Designing a minibinder against a molybdenum cofactor carrier

The target is a molybdenum cofactor carrier from a Bacteroidota bacterium, possibly a single domain of it: MTLKKIISGGQSGVDRAALDVALKYNISCGGWCPKGRRAEDGPIEERYPLQEAEDEKYETRTRLNVLSSDATLILFQTVPDKGTILTKELTKACAKPLLEVDLKESWKYTLQKTMGWLENHQVKTLNIAGPRESNSPGVYSTAFRFLERLVTFDIN

The starting binder has 68 residues: DPIEDFIEREAKPYFSDEELEALREFFEQREKEKGGPLNEEELDEAYIEWLPEELEKEDEEENRRRRR

Predicted starting complex, target first:
Amino acid sequence: MTLKKIISGGQSGVDRAALDVALKYNISCGGWCPKGRRAEDGPIEERYPLQEAEDEKYETRTRLNVLSSDATLILFQTVPDKGTILTKELTKACAKPLLEVDLKESWKYTLQKTMGWLENHQVKTLNIAGPRESNSPGVYSTAFRFLERLVTFDIN
Amino acid sequence: DPIEDFIEREAKPYFSDEELEALREFFEQREKEKGGPLNEEELDEAYIEWLPEELEKEDEEENRRRRR
Repeated sequence: MTLKKIISGGQSGVDRAALDVALKYNISCGGWCPKGRRAEDGPIEERYPLQEAEDEKYETRTRLNVLSSDATLILFQTVPDKGTILTKELTKACAKPLLEVDLKESWKYTLQKTMGWLENHQVKTLNIAGPRESNSPGVYSTAFRFLERLVTFDIN
Repeated sequence: DPIEDFIEREAKPYFSDEELEALREFFEQREKEKGGPLNEEELDEAYIEWLPEELEKEDEEENRRRRR
């Protein structure tokens, strides 16, 4: 029920929104990023408390984030990108809980569904993934607002 | 056809026709290496291997465009 930590890969878009929401609301955050803090918009800023994986591959850090969390939440707008599909397939392969939320759907129901899912799986460390900004323009802002409502929905 | 069934179910909504052809070729190469048809688990594993490779190709192309 009570979320204690948010992790992501630190990529632009959904990953970055997750870290920024955590920082804004003083929720513990972290996660694994590729060696060299690789992201499409340049090296990930040091203010994000991410650990570098052993190599530059997105698969390596994605697998680590799935395995290091209790569950994975995927946020997307209509269609996920290739990196998001990789997260989905790795989460299934690791037999970890997965929830996919289309941010274009009604937030009244998707926020309640997400809260119920977090409670049902007793999620304390949540991996959050979704498209990079270049593949889904505007997804950072939309994911930020959704996650902001999610984390303030379950205050205590 | 297991390959086409897998592609229709797992990949078709997310990829262009060109990308789907590349995935089909990837599966076919793995069948050639195995010496027989891939089962469902082997298709899943190959798909997970293919996805990162496609991501890296996109990053390399985008980096080239930005270096002008």

The site centres on a helical stretch of the target from Lys82 to Ala93, where nonpolar Ile85, Leu86 and Leu90 sit among charged Lys82, Glu89 and Lys92. Target Tyr58, Glu59 and loop residues such as Arg38 and Arg132 lie around it. All structures and binding effects here are model predictions, not experimental findings.

Problem: Binder Leu51, in the third helix, rests on target Ile85 and Leu86. What does L51Y do to the starting design?

Solution: It makes a far poorer predicted binder. No reliable bound arrangement emerges, so contacts cannot explain the loss.

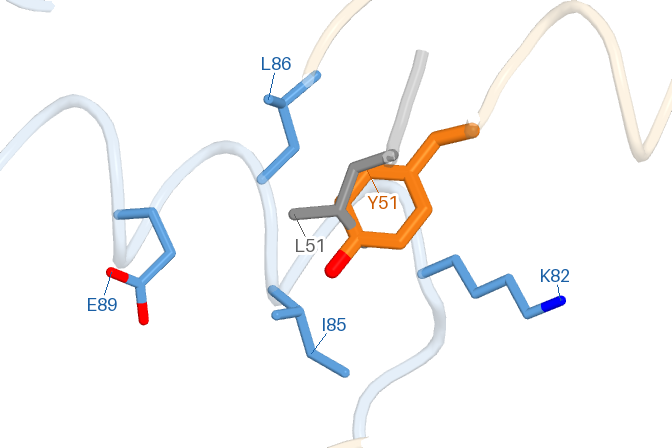
L51Y near target Lys82, Ile85, Leu86 and Glu89, with the old side chain gray, the new one orange and target residues blue. In every panel, a dashed line is a polar contact in that particular model; the description keeps to bonds found in a majority of the models.

Problem: Next door, binder Pro52 lies against target Glu59 and Leu86. How does P52V fare?

Solution: The modelled interaction gets much stronger, and this becomes the running best. Valine keeps the same partners, while binder Leu55 now reaches target Leu86. Proline lacks a backbone amide hydrogen, so replacing it probably lets the helix settle more regularly.

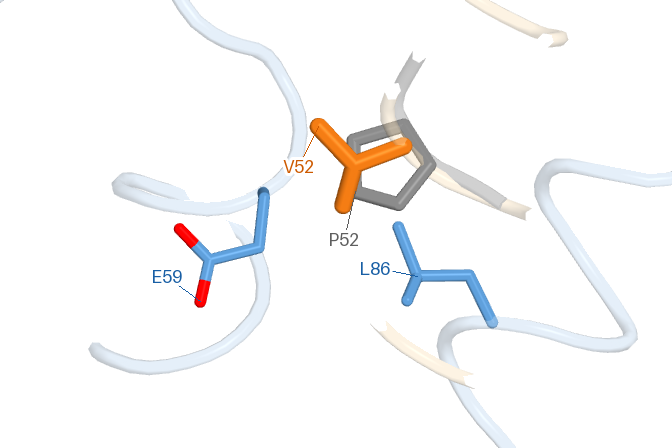
P52V beside target Glu59 and Leu86.

Problem: With Val52 in place, what follows from L51F, at the binder leucine touching target Ile85 and Leu86?

Solution: The design ranks far worse. Phenylalanine meets target Lys82 and Ile85 but leaves Leu86, and binder Glu10 loses its salt bridge to target Lys92. The ring may shift the whole binder.

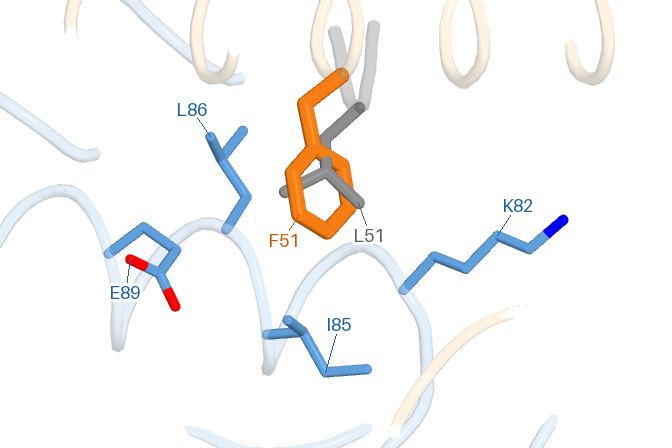
L51F with target Lys82, Ile85, Leu86 and Glu89.

Problem: Binder Leu55, a helical turn beyond Leu51, covers target Lys82, Gly83 and Leu86. What is the effect of L55M?

Solution: The score is about level, so leucine stays. Methionine retains those contacts and adds target Tyr58, suggesting that either greasy side chain can fill this space.

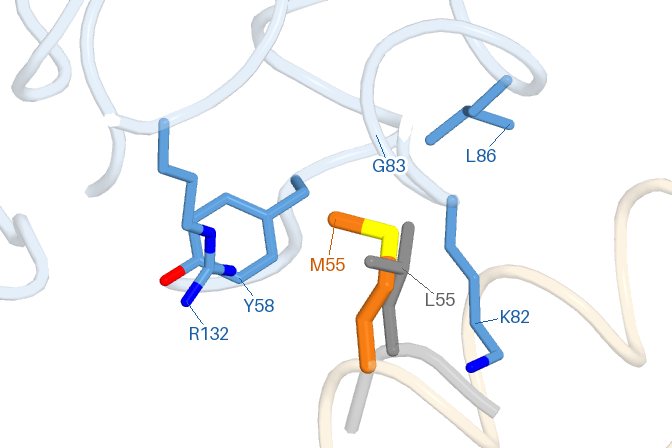
L55M among target Tyr58, Lys82, Gly83 and Leu86.

Problem: Near the binder's end, Arg66 only grazes target Glu40 and Asp41. What happens with R66G?

Solution: Predicted binding hardly changes, and the mutation is not kept. Glycine makes no lasting contact, so the arginine apparently contributes little.

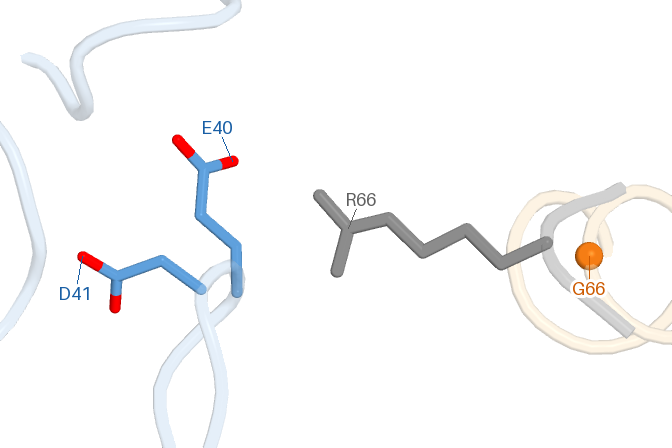
R66G near target Glu40 and Asp41.

Problem: Binder Asp44, early in the third helix, sits close to the likewise negative target Glu89. How does D44R compare?

Solution: It is a better predicted binder and becomes the running best. Arginine forms a salt bridge with Glu89 and lies along target Lys92 and Ala93. Turning repulsion into attraction likely outweighs both the nearby positive charge of Lys92 and a lost bridge from binder Asp59 to target Arg132.

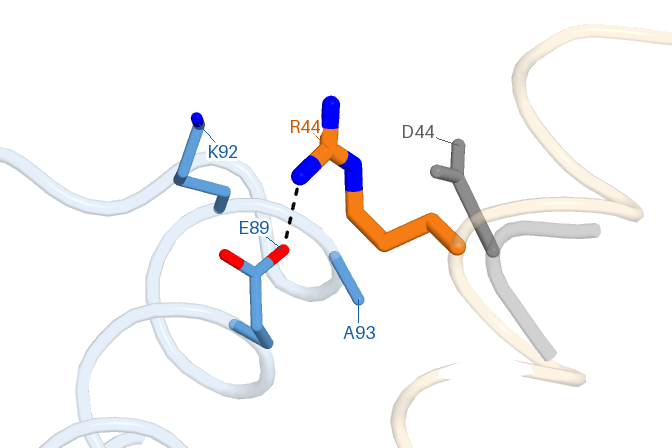
D44R with target Glu89, Lys92 and Ala93.

Problem: Farther along that helix, binder Glu58 leans on target Lys82 and forms a salt bridge with it. What does E58Y bring?

Solution: The modelled interaction gets weaker. Tyrosine leaves Lys82 and merely brushes target Arg132 and Asn135, apparently a poor exchange for a charge pair.

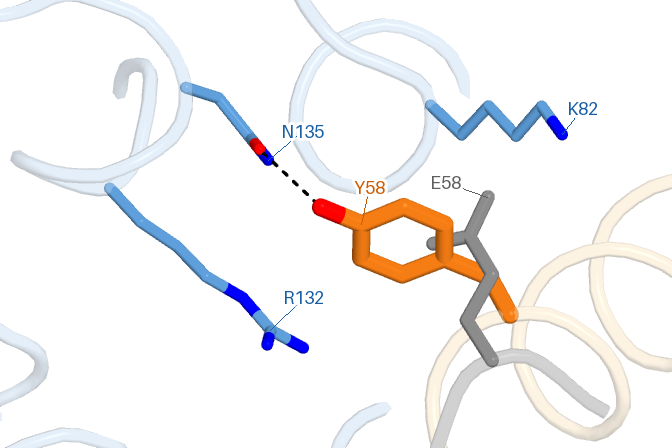
E58Y with target Lys82, Arg132 and Asn135.

Problem: What comes of L55E, at the binder leucine over target Lys82, Gly83 and Leu86?

Solution: It is inferior by the score. Glutamate touches target Tyr58 and pairs with Arg132 but abandons the original patch. The new salt bridge seemingly cannot replace nonpolar cover.

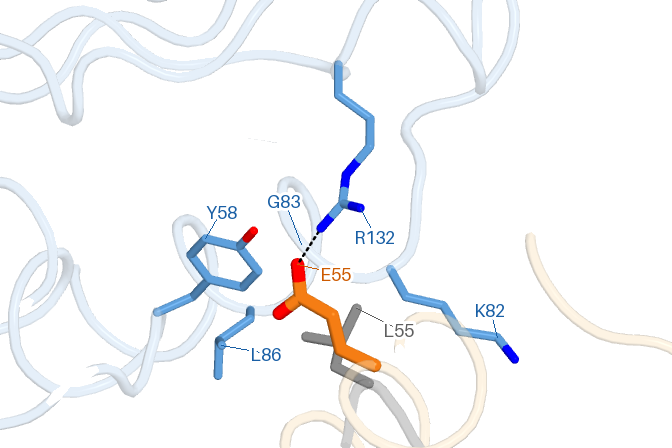
L55E with target Tyr58, Lys82, Leu86 and Arg132.

Problem: The running best now carries P52V+D44R, with Leu51 still on target Ile85 and Leu86. How does L51Y behave here?

Solution: It again ranks far worse. Tyrosine touches target Lys82 and Ile85 and hydrogen bonds to the Lys82 backbone, but loses Leu86, while binder Glu54 loses its bridge to Lys82. Like phenylalanine, it seems the wrong shape for this spot.

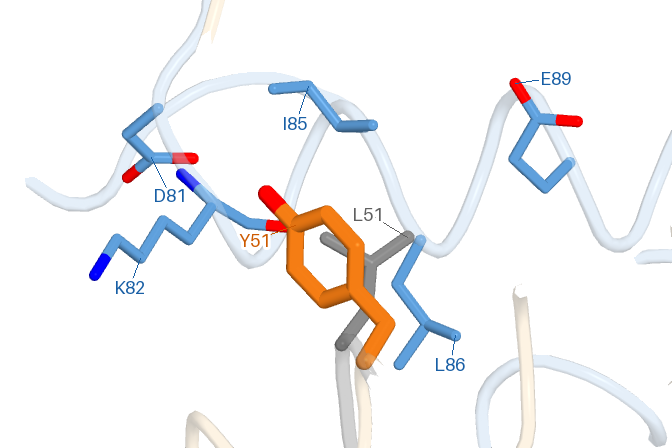
L51Y in the running best, with target Lys82, Ile85 and Leu86.

Problem: Binder Ile48, between Arg44 and Leu51, nestles against target Leu86, Glu89 and Leu90. What does I48Y do?

Solution: It is expected to be a much weaker binder. Tyrosine keeps both leucines and hydrogen bonds to target Glu59, but leaves Glu89, and binder Arg44 no longer rests on target Lys92 and Ala93. The ring probably disturbs a close fit.

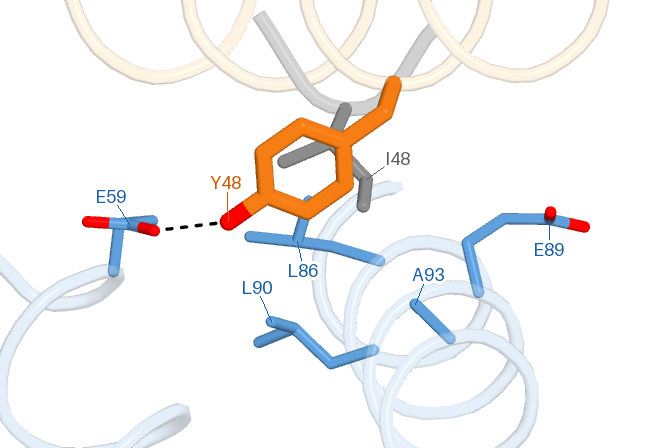
I48Y with target Glu59, Leu86, Glu89 and Leu90.

Problem: And I48N, which puts a small polar side chain at that same contact with target Leu86, Glu89 and Leu90?

Solution: The modelled interaction gets far weaker. Asparagine touches only Glu89, and binder Arg44 loses the same packing. An amide is probably a poor partner for the leucines.

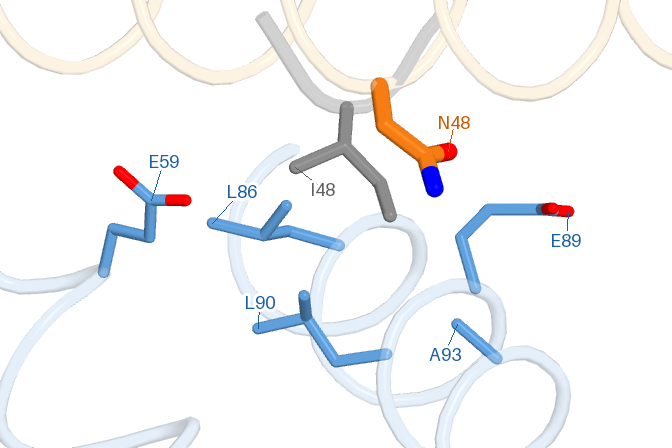
I48N with target Leu86, Glu89 and Leu90.

Problem: In the binder's second helix, Glu19 forms a salt bridge with target Lys82. What is the result of E19S?

Solution: The design ranks about the same, and glutamate stays. Serine makes no stable contact, but the bridge may be redundant, since binder Glu54 and Glu58 also pair with Lys82.

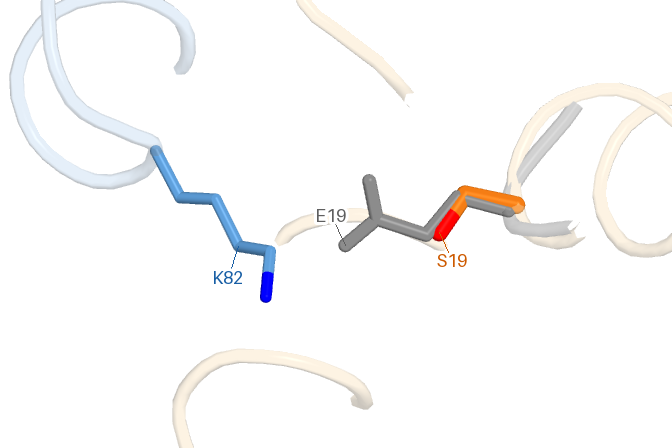
E19S near target Lys82.

Problem: Binder Glu56, in the third helix, makes only glancing contact with target Lys57. How does E56S compare?

Solution: Predicted binding is essentially unchanged, so the running best stands. Serine has no persistent partner, and the position appears peripheral.

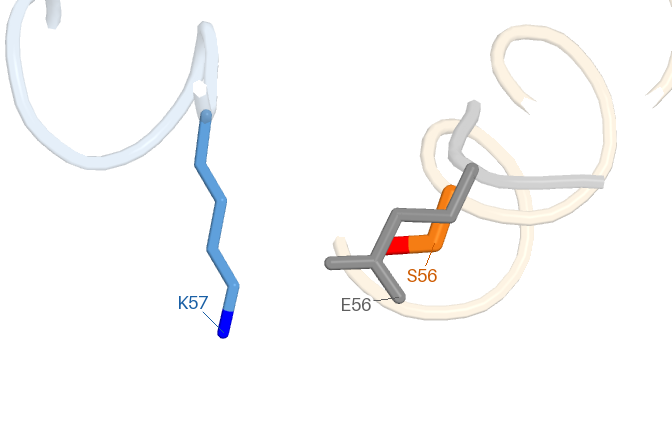
E56S near target Lys57.

Problem: In the binder's first helix, Glu10 bridges to target Lys92 while lying near the like-charged Glu89. What does E10L do?

Solution: It gives a poorer predicted binder. Leucine scarcely reaches either residue, and binder Arg44 loses its packing on target Lys92 and Ala93. The bridge may hold Lys92 where Arg44 can rest on it.

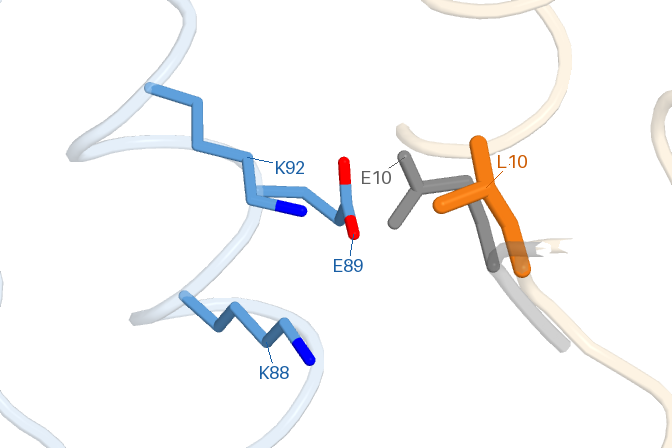
E10L with target Lys88, Glu89 and Lys92.

Problem: What happens when L55S shortens the binder side chain lying over target Lys82, Gly83 and Leu86?

Solution: The design ranks worse. Serine holds no steady contact with the target. Together with the methionine and glutamate trials, this suggests a need for nonpolar bulk.

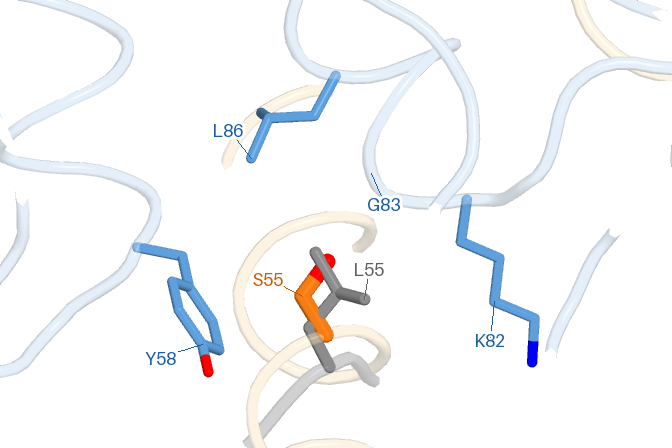
L55S with target Tyr58, Lys82, Gly83 and Leu86.

Problem: How does E19W fare, replacing the second-helix glutamate that pairs with target Lys82?

Solution: It is expected to be a weaker binder. Tryptophan lies against Lys82, and binder Glu54 loses its bridge to that lysine. Since serine is tolerated, crowding is a likelier cause than the missing charge.

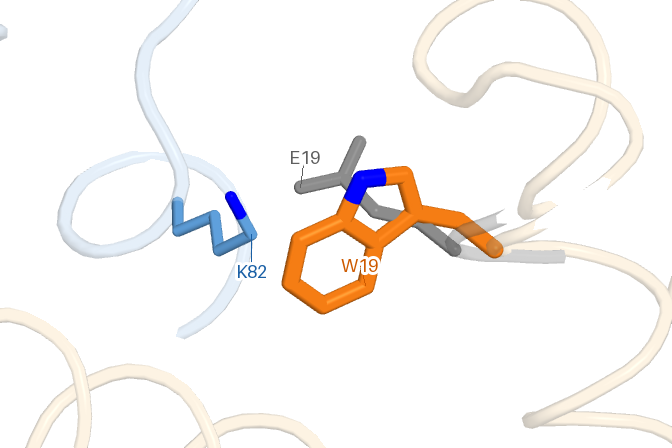
E19W beside target Lys82.

Problem: What does L51K do at the binder's contact with target Ile85 and Leu86?

Solution: It is far inferior by the score. The model finds no dependable placement, so contacts offer no explanation, though burying a charge against nonpolar residues is generally costly.

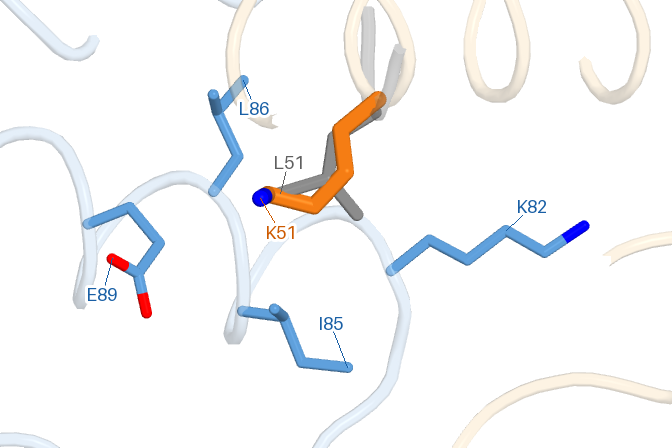
L51K with target Lys82, Ile85, Leu86 and Glu89.

Problem: I48L swaps the binder isoleucine on target Leu86, Glu89 and Leu90 for its isomer. What follows?

Solution: The result is a far poorer predicted binder. Leucine keeps Glu89 and Leu90 but misses Leu86, and binder Arg44 loses its packing, as with tyrosine and asparagine. Isoleucine's branching near the backbone seems to matter beyond mere greasiness.

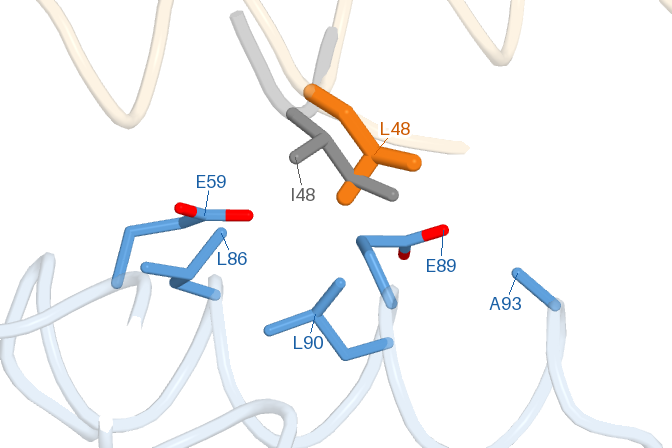
I48L with target Leu86, Glu89 and Leu90.

Problem: Binder Glu10 is attracted to target Lys92 and repelled by Glu89. What does the charge reversal E10K do?

Solution: The modelled interaction gets much weaker. Lysine bridges to Glu89 but faces positive Lys92, and binder Arg44 loses its packing on target Lys92 and Ala93. With Arg44 already serving Glu89, a partner for Lys92 is probably more useful.

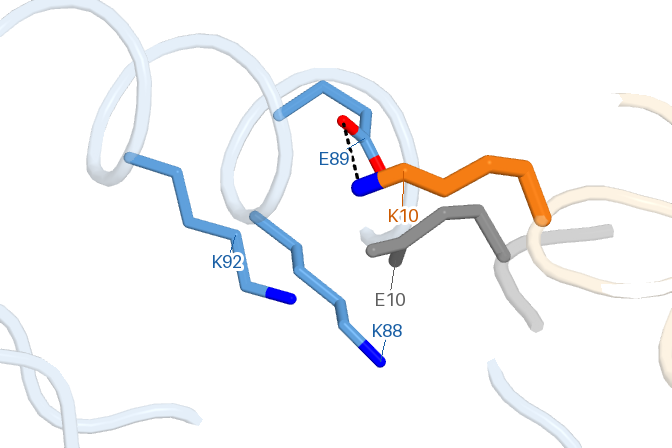
E10K with target Lys88, Glu89 and Lys92.

The best design overall is P52V+D44R, which has a confidently modelled interface and ranks far better than the start: DPIEDFIEREAKPYFSDEELEALREFFEQREKEKGGPLNEEELREAYIEWLVEELEKEDEEENRRRRR

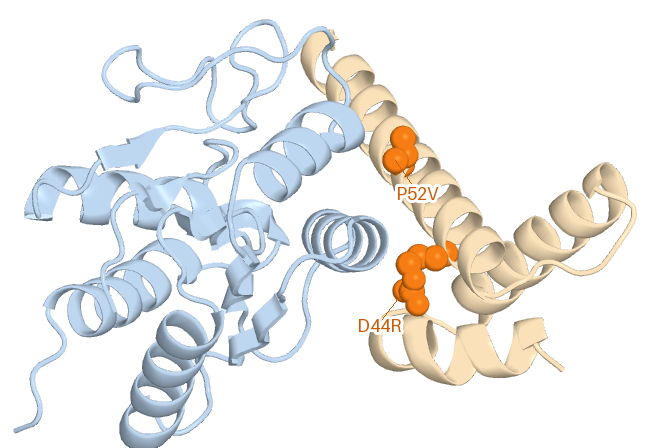
The whole final complex, with the target pale blue, the binder pale orange and the mutated side chains Arg44 and Val52 as orange spheres.

The predictions favor a closely fitted nonpolar strip on the binder's third helix, laid over target Ile85, Leu86 and Leu90. That means isoleucine at binder position 48, leucine at 51, valine rather than proline at 52, and leucine or methionine at 55. Binder Tyr14, Phe15 and Tyr47 also cover target Ile85, though their contributions are untested.

Around that strip, they favor complementary charges: binder Arg44 for target Glu89, Glu10 for target Lys92, and Glu58 for target Lys82. Binder positions 56 and 66 tolerate the small residues tried, and 19 accepts serine but not tryptophan. The predictions disfavor aromatic rings at 48, 51 and 58, polar or charged side chains within the strip, leucine at 48, and loss or reversal of the negative charge at 10.